Mutational analysis of an antibody Fv designed against a Helotiales nuclear transport factor 2 domain-containing protein

The target is a nuclear transport factor 2 domain-containing protein from Helotiales, possibly a single domain of it.

Target sequence: MGVPKDTTRNATEAFVLEFHATADSLTTDGLEKFYGKNAILRFGNEEEVKGVDGIRKFFEGVFPLLKSMKHELVDVDRIGNKIYQSVFITYVVKDDPEEREIKIPVLGKMFLIQDGEEEGKMSRFEVFANPSEVFARIEDVLNMA

Starting Fv, numbered sequentially along each chain: VH: QVQLVQSGGGLVKPGGSLRLSCAASGFTFSKYRASWIRQAPGKGLEWVSDISASGKRIEYADFVKGRLTISRDNVKNSMYLHMNSLRVEDTAVYYCARRQRSNAVWGQGTLVTVSA VL: EIVMTQSPGTLSLSPGETATLSCRASQMYFFAKPAWYQQRRGQAPRLLIYGNSELATDTPDRFRGSGSGTDFILTISRLEPEDFAVYYCQYGGFYQLTFGQGTKLEIK

Predicted structure:
Amino acid sequence: MGVPKDTTRNATEAFVLEFHATADSLTTDGLEKFYGKNAILRFGNEEEVKGVDGIRKFFEGVFPLLKSMKHELVDVDRIGNKIYQSVFITYVVKDDPEEREIKIPVLGKMFLIQDGEEEGKMSRFEVFANPSEVFARIEDVLNMA
Amino acid sequence: QVQLVQSGGGLVKPGGSLRLSCAASGFTFSKYRASWIRQAPGKGLEWVSDISASGKRIEYADFVKGRLTISRDNVKNSMYLHMNSLRVEDTAVYYCARRQRSNAVWGQGTLVTVSA
Amino acid sequence: EIVMTQSPGTLSLSPGETATLSCRASQMYFFAKPAWYQQRRGQAPRLLIYGNSELATDTPDRFRGSGSGTDFILTISRLEPEDFAVYYCQYGGFYQLTFGQGTKLEIK
Repeated sequence: MGVPKDTTRNATEAFVLEFHATADSLTTDGLEKFYGKNAILRFGNEEEVKGVDGIRKFFEGVFPLLKSMKHELVDVDRIGNKIYQSVFITYVVKDDPEEREIKIPVLGKMFLIQDGEEEGKMSRFEVFANPSEVFARIEDVLNMA
Repeated sequence: QVQLVQSGGGLVKPGGSLRLSCAASGFTFSKYRASWIRQAPGKGLEWVSDISASGKRIEYADFVKGRLTISRDNVKNSMYLHMNSLRVEDTAVYYCARRQRSNAVWGQGTLVTVSA
Repeated sequence: EIVMTQSPGTLSLSPGETATLSCRASQMYFFAKPAWYQQRRGQAPRLLIYGNSELATDTPDRFRGSGSGTDFILTISRLEPEDFAVYYCQYGGFYQLTFGQGTKLEIK
């Protein structure tokens, strides 16, 4: 007889995987499923992006530069209202003649809304990553003759 | 030594057409993105269009609405702005500029006047 | 479409003083950095600062770019007579770049 599984961990992993799949679609449709109206995004060393509409605009500036993005979940933990996720993200830059895959280690920290109409959505999402290799490749591709 | 030399401006009636030219010298133009930027009399700088080094990727400001078309001829080290259906509000000095991250090399500017 | 707002519209100072020019973007682009341009009367614009804080070729070190996110600042120390001109910030994504409306720096 095996040990009972922690259903909270399974639900947490399912939420994170669905979030990743939404991001991997390279569209901003469905952001409101995950982000509260007044959510704050902090990506890498960039300044905070305020509100779900601001977050949408932020990603609309990035997603068209990519051919593909693929999250691979390494580990996930929930502690109270926070979810910590360790992932690798593999990027391919749009119009890259080499279709070079760029794999970045990323840590994400989600802060969940604990009550009210938006309970279970993020009030804040912090992304710890160095995306410089991806953006250097974007610039190279744009300057190719 | 490194320069962009512009030509092709002038006076045109509303609804008219012009072609602006920008010729590069002193560097390999085909290795760089390029921009058109305009400045109406007494006003600020306004980005018009960008073209990639190969010419395969082109972006326009929203106000262009298909009336202005950027192109390049890397054999002639030149870039063009084809202007159609011109309006009085298109009256401006038009600059071409070489782009990498930012616009480091600028042409001298070409005046386009659209007047009835 | 992004809107770049510069302030003040006009700044009146004397040589030797320090000028502080502000620029704000209406949205943040991922991994984007502003540039600053100087335009003297009757001349084409000239690049001063790129990558937020990097001096362009021949830019005197009295020019300094700073700020982050959507709020950017150009500081000009020990103003020289040739520094009285119009200044534009420029910001945007990898394709579209938008200029601010300009700040005129004039002699008091």

All structures and binding outcomes described here are predictions, with no experimental measurements behind them.

Design 1 introduces VL F30V and VL F94M, and ranks lower than the starting Fv, which remains the current lead. VL F30 in CDR-L1 originally sits among target F43, E46, F58, V62, P131 and F135, while VL F94 in CDR-L3 lies against target L65, F135, I138, E139 and L142. The mutant cannot be placed reliably on the target, so its contacts are unknown. Removing both rings plausibly leaves this largely hydrophobic surface poorly filled.

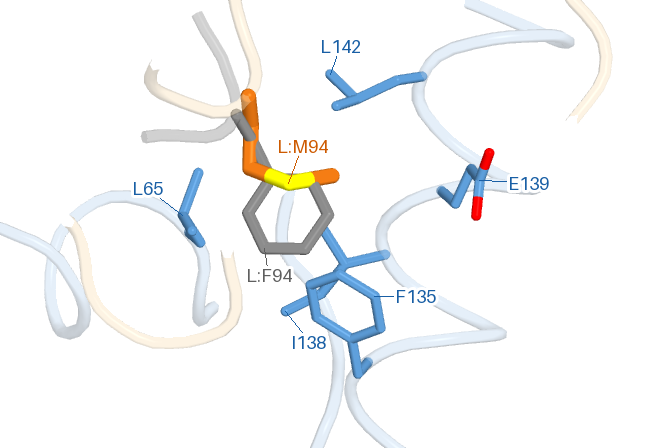
VL F94M beside target L65, F135, I138, E139 and L142, with the old side chain in gray, the new one in orange and target residues in blue. In every panel, a dashed line is a polar contact in that particular model; a bond that most other predictions lack is treated as absent in the text.

Design 2, with VL F30M and VL F31N, comes out far ahead in the prediction. VL M30 retains target F43, F58, V62 and F135, gives up E46 and P131, and reaches F59. A flexible methionine may fit between these aromatic residues more easily than a rigid ring. VL N31 stays against target F135 and trades contact with S132 for a backbone hydrogen bond to E46. Either mutation could account for the gain, and both are carried forward in the current lead.

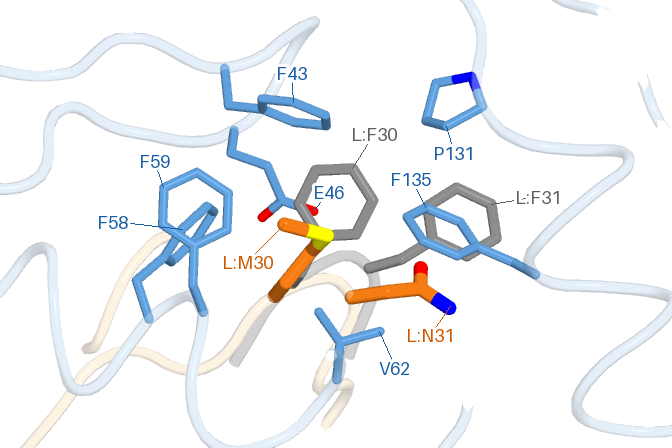
VL F30M and VL F31N with target F43, E46, F58, F59, V62, P131 and F135.

In design 3, the combination of VH R33K and VL F94L is predicted to be harmful. VH R33 in CDR-H1 rests on target L142 and N143, whereas lysine only grazes L142 despite keeping the charge. VL L94 holds target I138 and L142 but loses L65, F135 and E139, suggesting that leucine is too small to span the patch covered by phenylalanine.

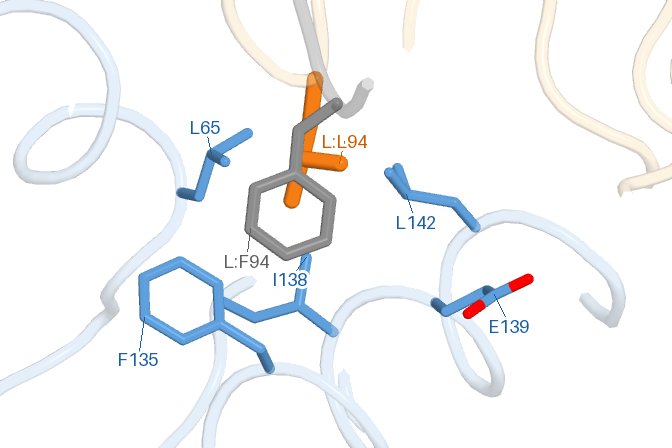
VL F94L with target L65, F135, I138, E139 and L142.

Design 4 pairs VH R33I with VL N31M and ranks far lower than the current lead. VH I33 keeps target L142 but loses N143, while VL M31 reproduces the asparagine's contacts with target E46 and F135. The Fv shifts on the target, separating VH S54 from target A145 and breaking the salt bridge between VH R57 and target D95. The penalty may therefore arise partly in CDR-H2, away from either mutation.

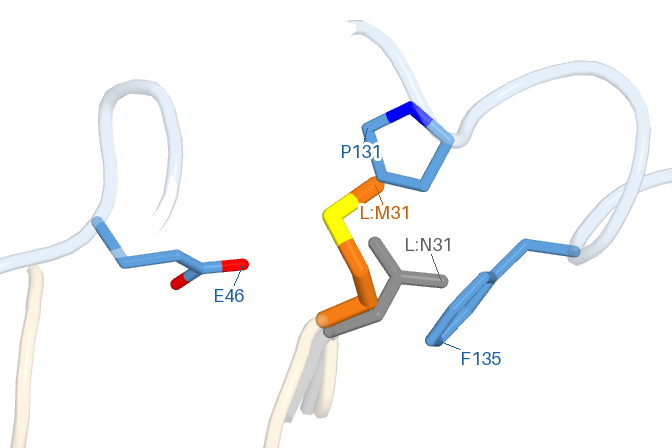
VL N31M with target E46, P131 and F135.

Design 5 carries VH R33N and VL F94I, which together are expected to reduce affinity sharply. VH N33 makes only marginal contact with target L142 and N143, and VL I94 retains just L65 from its former target patch. Both positions thus withdraw from the target helix bearing L142, a likely reason for the large loss.

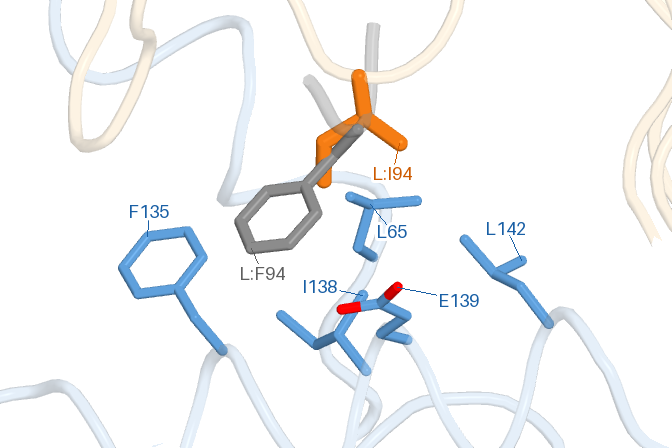
VL F94I with target L65, F135, I138, E139 and L142.

Design 6 combines VH R33Q with VH Q100R and ranks higher, becoming the current lead. VH Q33 stays on target L142 and adds a backbone hydrogen bond to N143. In CDR-H3, VH Q100 scarcely reached target E139, whereas the longer arginine lies against N143. CDR-H2 also adjusts: VH A53 and VH S54 form main-chain hydrogen bonds with target L142 and M144, respectively, and the serine loses its bond to target A145. VH R57 exchanges its salt bridge with target D95 for a hydrogen bond to the backbone of target P64. Closer pairing with the target's C-terminal segment may explain the gain, although neither mutation is tested alone.

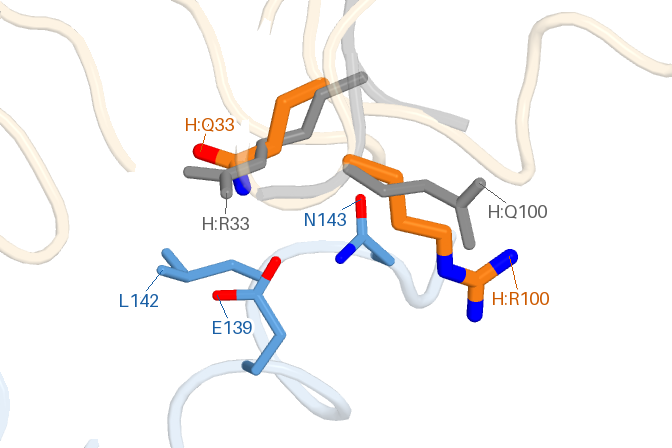
VH R33Q and VH Q100R with target E139, L142 and N143.

With VH Q33L and VL M30L, design 7 comes out behind in the prediction. Both leucines preserve the contacts of the residues they replace, and VL L30 adds target E46. Elsewhere, VL Q27 gains a hydrogen bond to target K57, but VL F94 loses target V62 and VL Y95 loses its hydrogen bond to the backbone of target E60. These CDR-L3 losses may contribute, since contacts at the mutated sites do not explain the result.

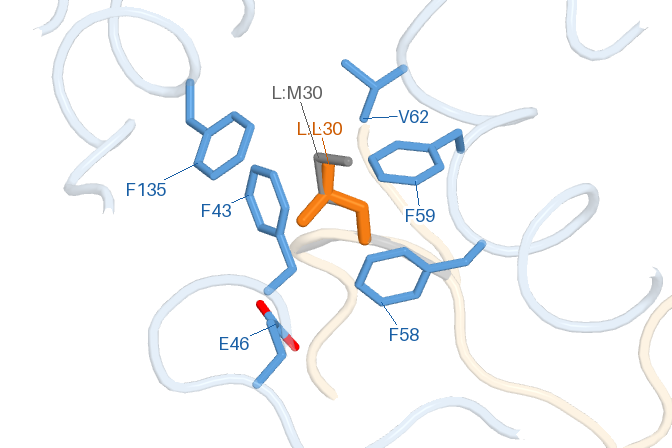
VL M30L with target F43, E46, F58, F59, V62 and F135.

Design 8 introduces VL Y29W and VL Q96W, and ranks lower. VL Y29 lies against target K57, whereas the bulkier tryptophan settles on G61, and neighboring VL M28 loses target E46. VL position 96 has no persistent target contact as either glutamine or tryptophan, so the rearrangement of CDR-L1 is the more likely cause.

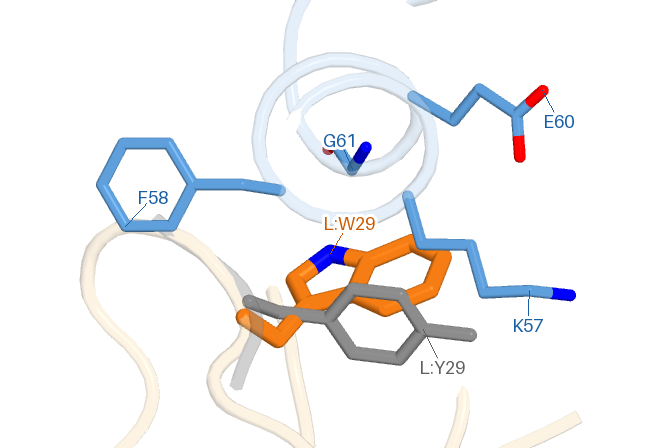
VL Y29W with target K57, F58, E60 and G61.

Design 9, containing VH R101S and VL Y29W, is predicted to be strongly harmful. The ring at VL position 29 again moves from target K57 to G61. In addition, VH R101 makes a backbone hydrogen bond to target E139 that serine reduces to a glancing contact. The larger drop than in design 8 suggests that this arginine matters, perhaps by positioning CDR-H3 or by placing a positive charge near the glutamate.

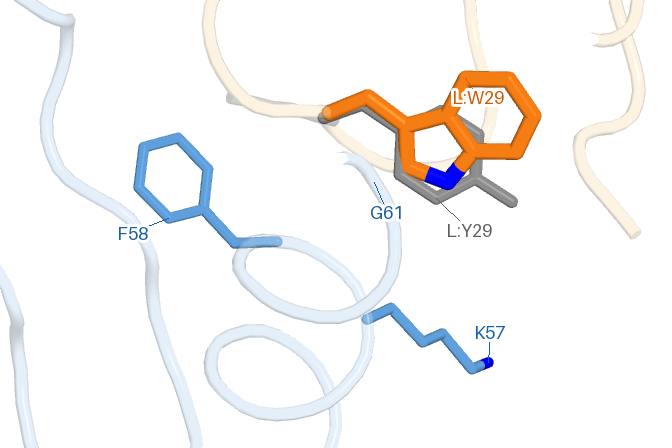
VL Y29W with target K57, F58 and G61.

In design 10, VH K31N and VL Q96W are predicted to be harmless, ranking about level with the current lead, which is retained. Lysine and asparagine at VH position 31 both merely brush target N143, and VL W96 again finds no stable partner. VH S30 gains a main-chain hydrogen bond with target A145, while VL F94 loses target V62. The apparent tolerance of VL Q96W further implicates VL Y29W in design 8.

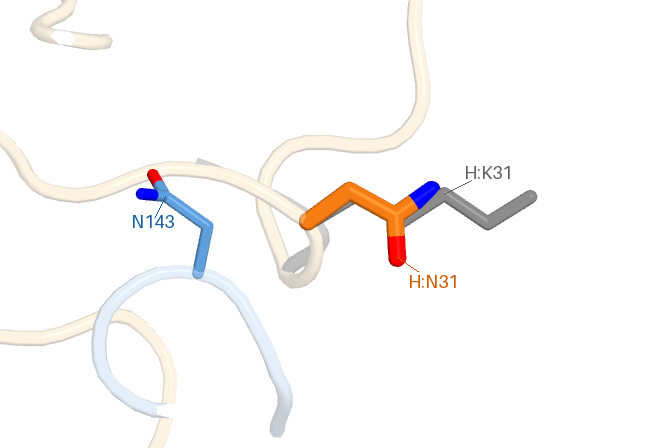
VH K31N with target N143.

Design 11 alters CDR-H2 with VH S54L and VH R57D, and falls far behind in the prediction. VH L54 touches target M144 but lacks the serine's main-chain hydrogen bond to it and the contact with A145. VH D57 leaves target P64 and L65 for L142 and forms a salt bridge with K94, but also sits near the negatively charged D95. Charge reversal thus appears to swap one repulsion for another while the loop loses its bonds to the target backbone.

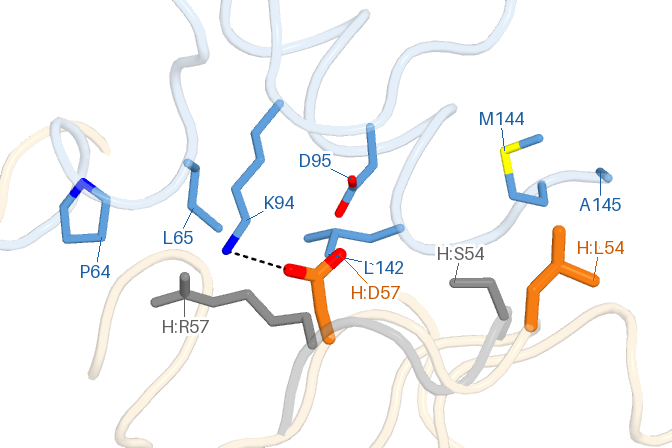
VH R57D and VH S54L with target P64, L65, K94, D95, L142, M144 and A145.

VH S30L and VH Q33N, combined in design 12, are expected to reduce affinity substantially. VH position 30 is peripheral before and after mutation. VH N33, one methylene shorter than glutamine, hardly reaches target L142 and loses the hydrogen bond to N143, and VH A53 no longer bonds to target L142. Together with design 5, this suggests that asparagine is too short at VH position 33.

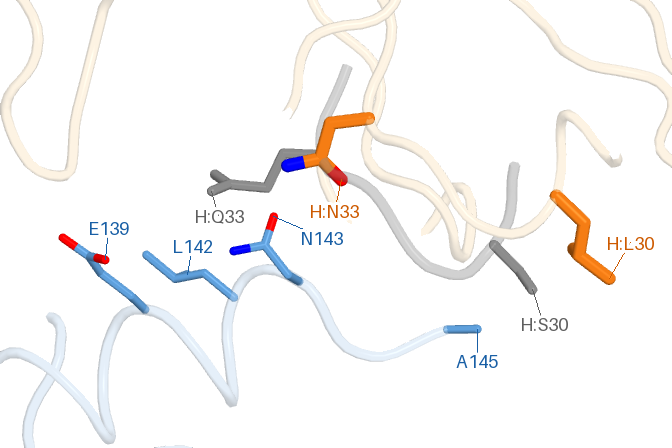
VH Q33N and VH S30L with target E139, L142, N143 and A145.

Design 13 carries VH K31Y and VL Y95K and ranks lower. VH Y31, like the lysine, only skims target N143. VL Y95 rests on target L65 and hydrogen bonds to the backbone of E60, whereas VL K95 has only faint contact with target E60 and G61. VH Q33 also loses its bond to target N143. Removal of the VL tyrosine, which offers both a nonpolar face and a hydroxyl group, is the more plausible cause.

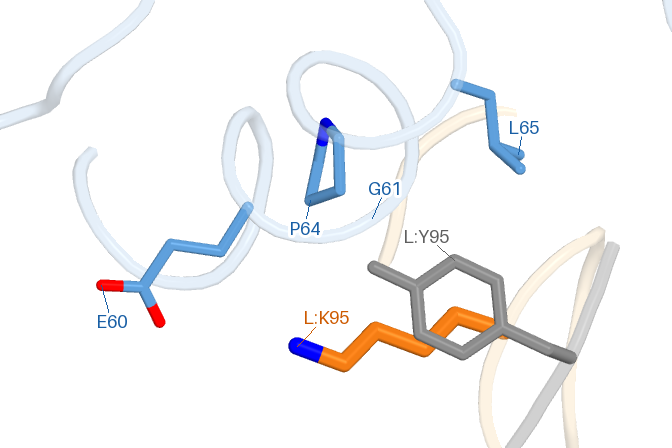
VL Y95K with target E60, G61, P64 and L65.

Design 14, with VH K31S and VH A53I, comes out far behind in the prediction. VH S31 gives up an already marginal contact with target N143. VH I53 touches target N143, M144 and A145 but loses the alanine's main-chain hydrogen bond with L142. The bonds from VH Q33 to target N143 and from VH S54 to target M144 also disappear, suggesting that the branched side chain holds the backbones apart.

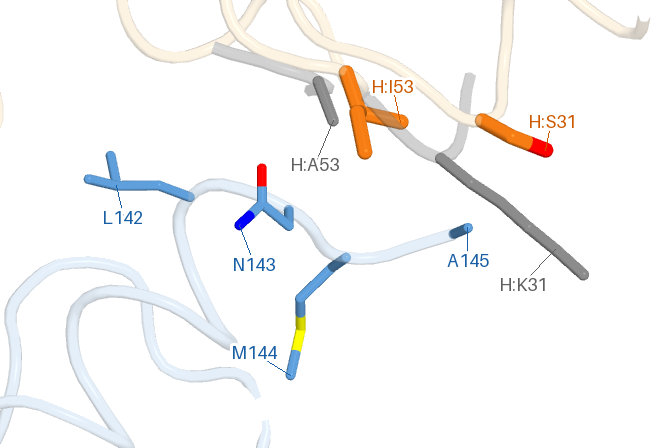
VH A53I and VH K31S with target L142, N143, M144 and A145.

The best design overall is design 6, which carries VH R33Q, VH Q100R, VL F30M and VL F31N. It ranks far higher than the starting Fv, and its interface is predicted with confidence.

Final sequence: VH: QVQLVQSGGGLVKPGGSLRLSCAASGFTFSKYQASWIRQAPGKGLEWVSDISASGKRIEYADFVKGRLTISRDNVKNSMYLHMNSLRVEDTAVYYCARRRRSNAVWGQGTLVTVSA VL: EIVMTQSPGTLSLSPGETATLSCRASQMYMNAKPAWYQQRRGQAPRLLIYGNSELATDTPDRFRGSGSGTDFILTISRLEPEDFAVYYCQYGGFYQLTFGQGTKLEIK

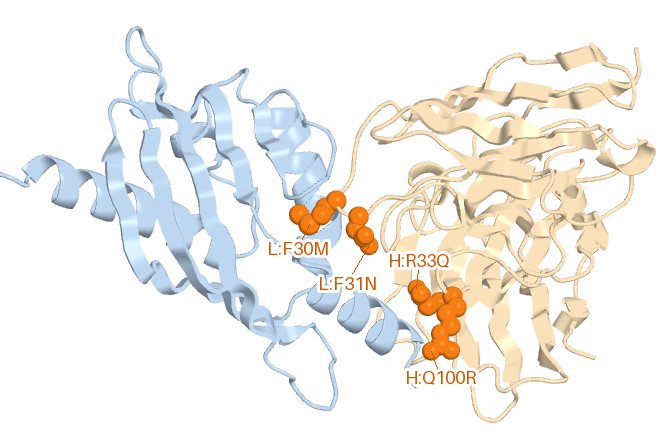
The final complex, with the target in pale blue, the Fv in pale orange and side chains that differ from the start as orange spheres.

The predictions favor a binder that fills the target's hydrophobic surface with VL and pairs with its C-terminal backbone through VH, although individual preferences are inferred from paired mutations. In VL, they favor a flexible methionine at position 30 among target F43, F58, F59, V62 and F135, with asparagine at VL position 31 beside target E46. Aromatic residues suit the surrounding sites: VL F94 spanning target L65 to L142, VL Y95 at target E60 and L65, and VL Y29 at target K57.

In VH, they favor glutamine at position 33 against target L142 and N143, small residues at VH positions 53 and 54, and arginines at VH positions 57, 100 and 101. Changes to avoid include smaller aliphatic residues at VL 94, lysine at VL 95, tryptophan at VL 29, asparagine at VH 33, aspartate at VH 57, serine at VH 101, and added bulk in CDR-H2 that disrupts hydrogen bonding to the target backbone.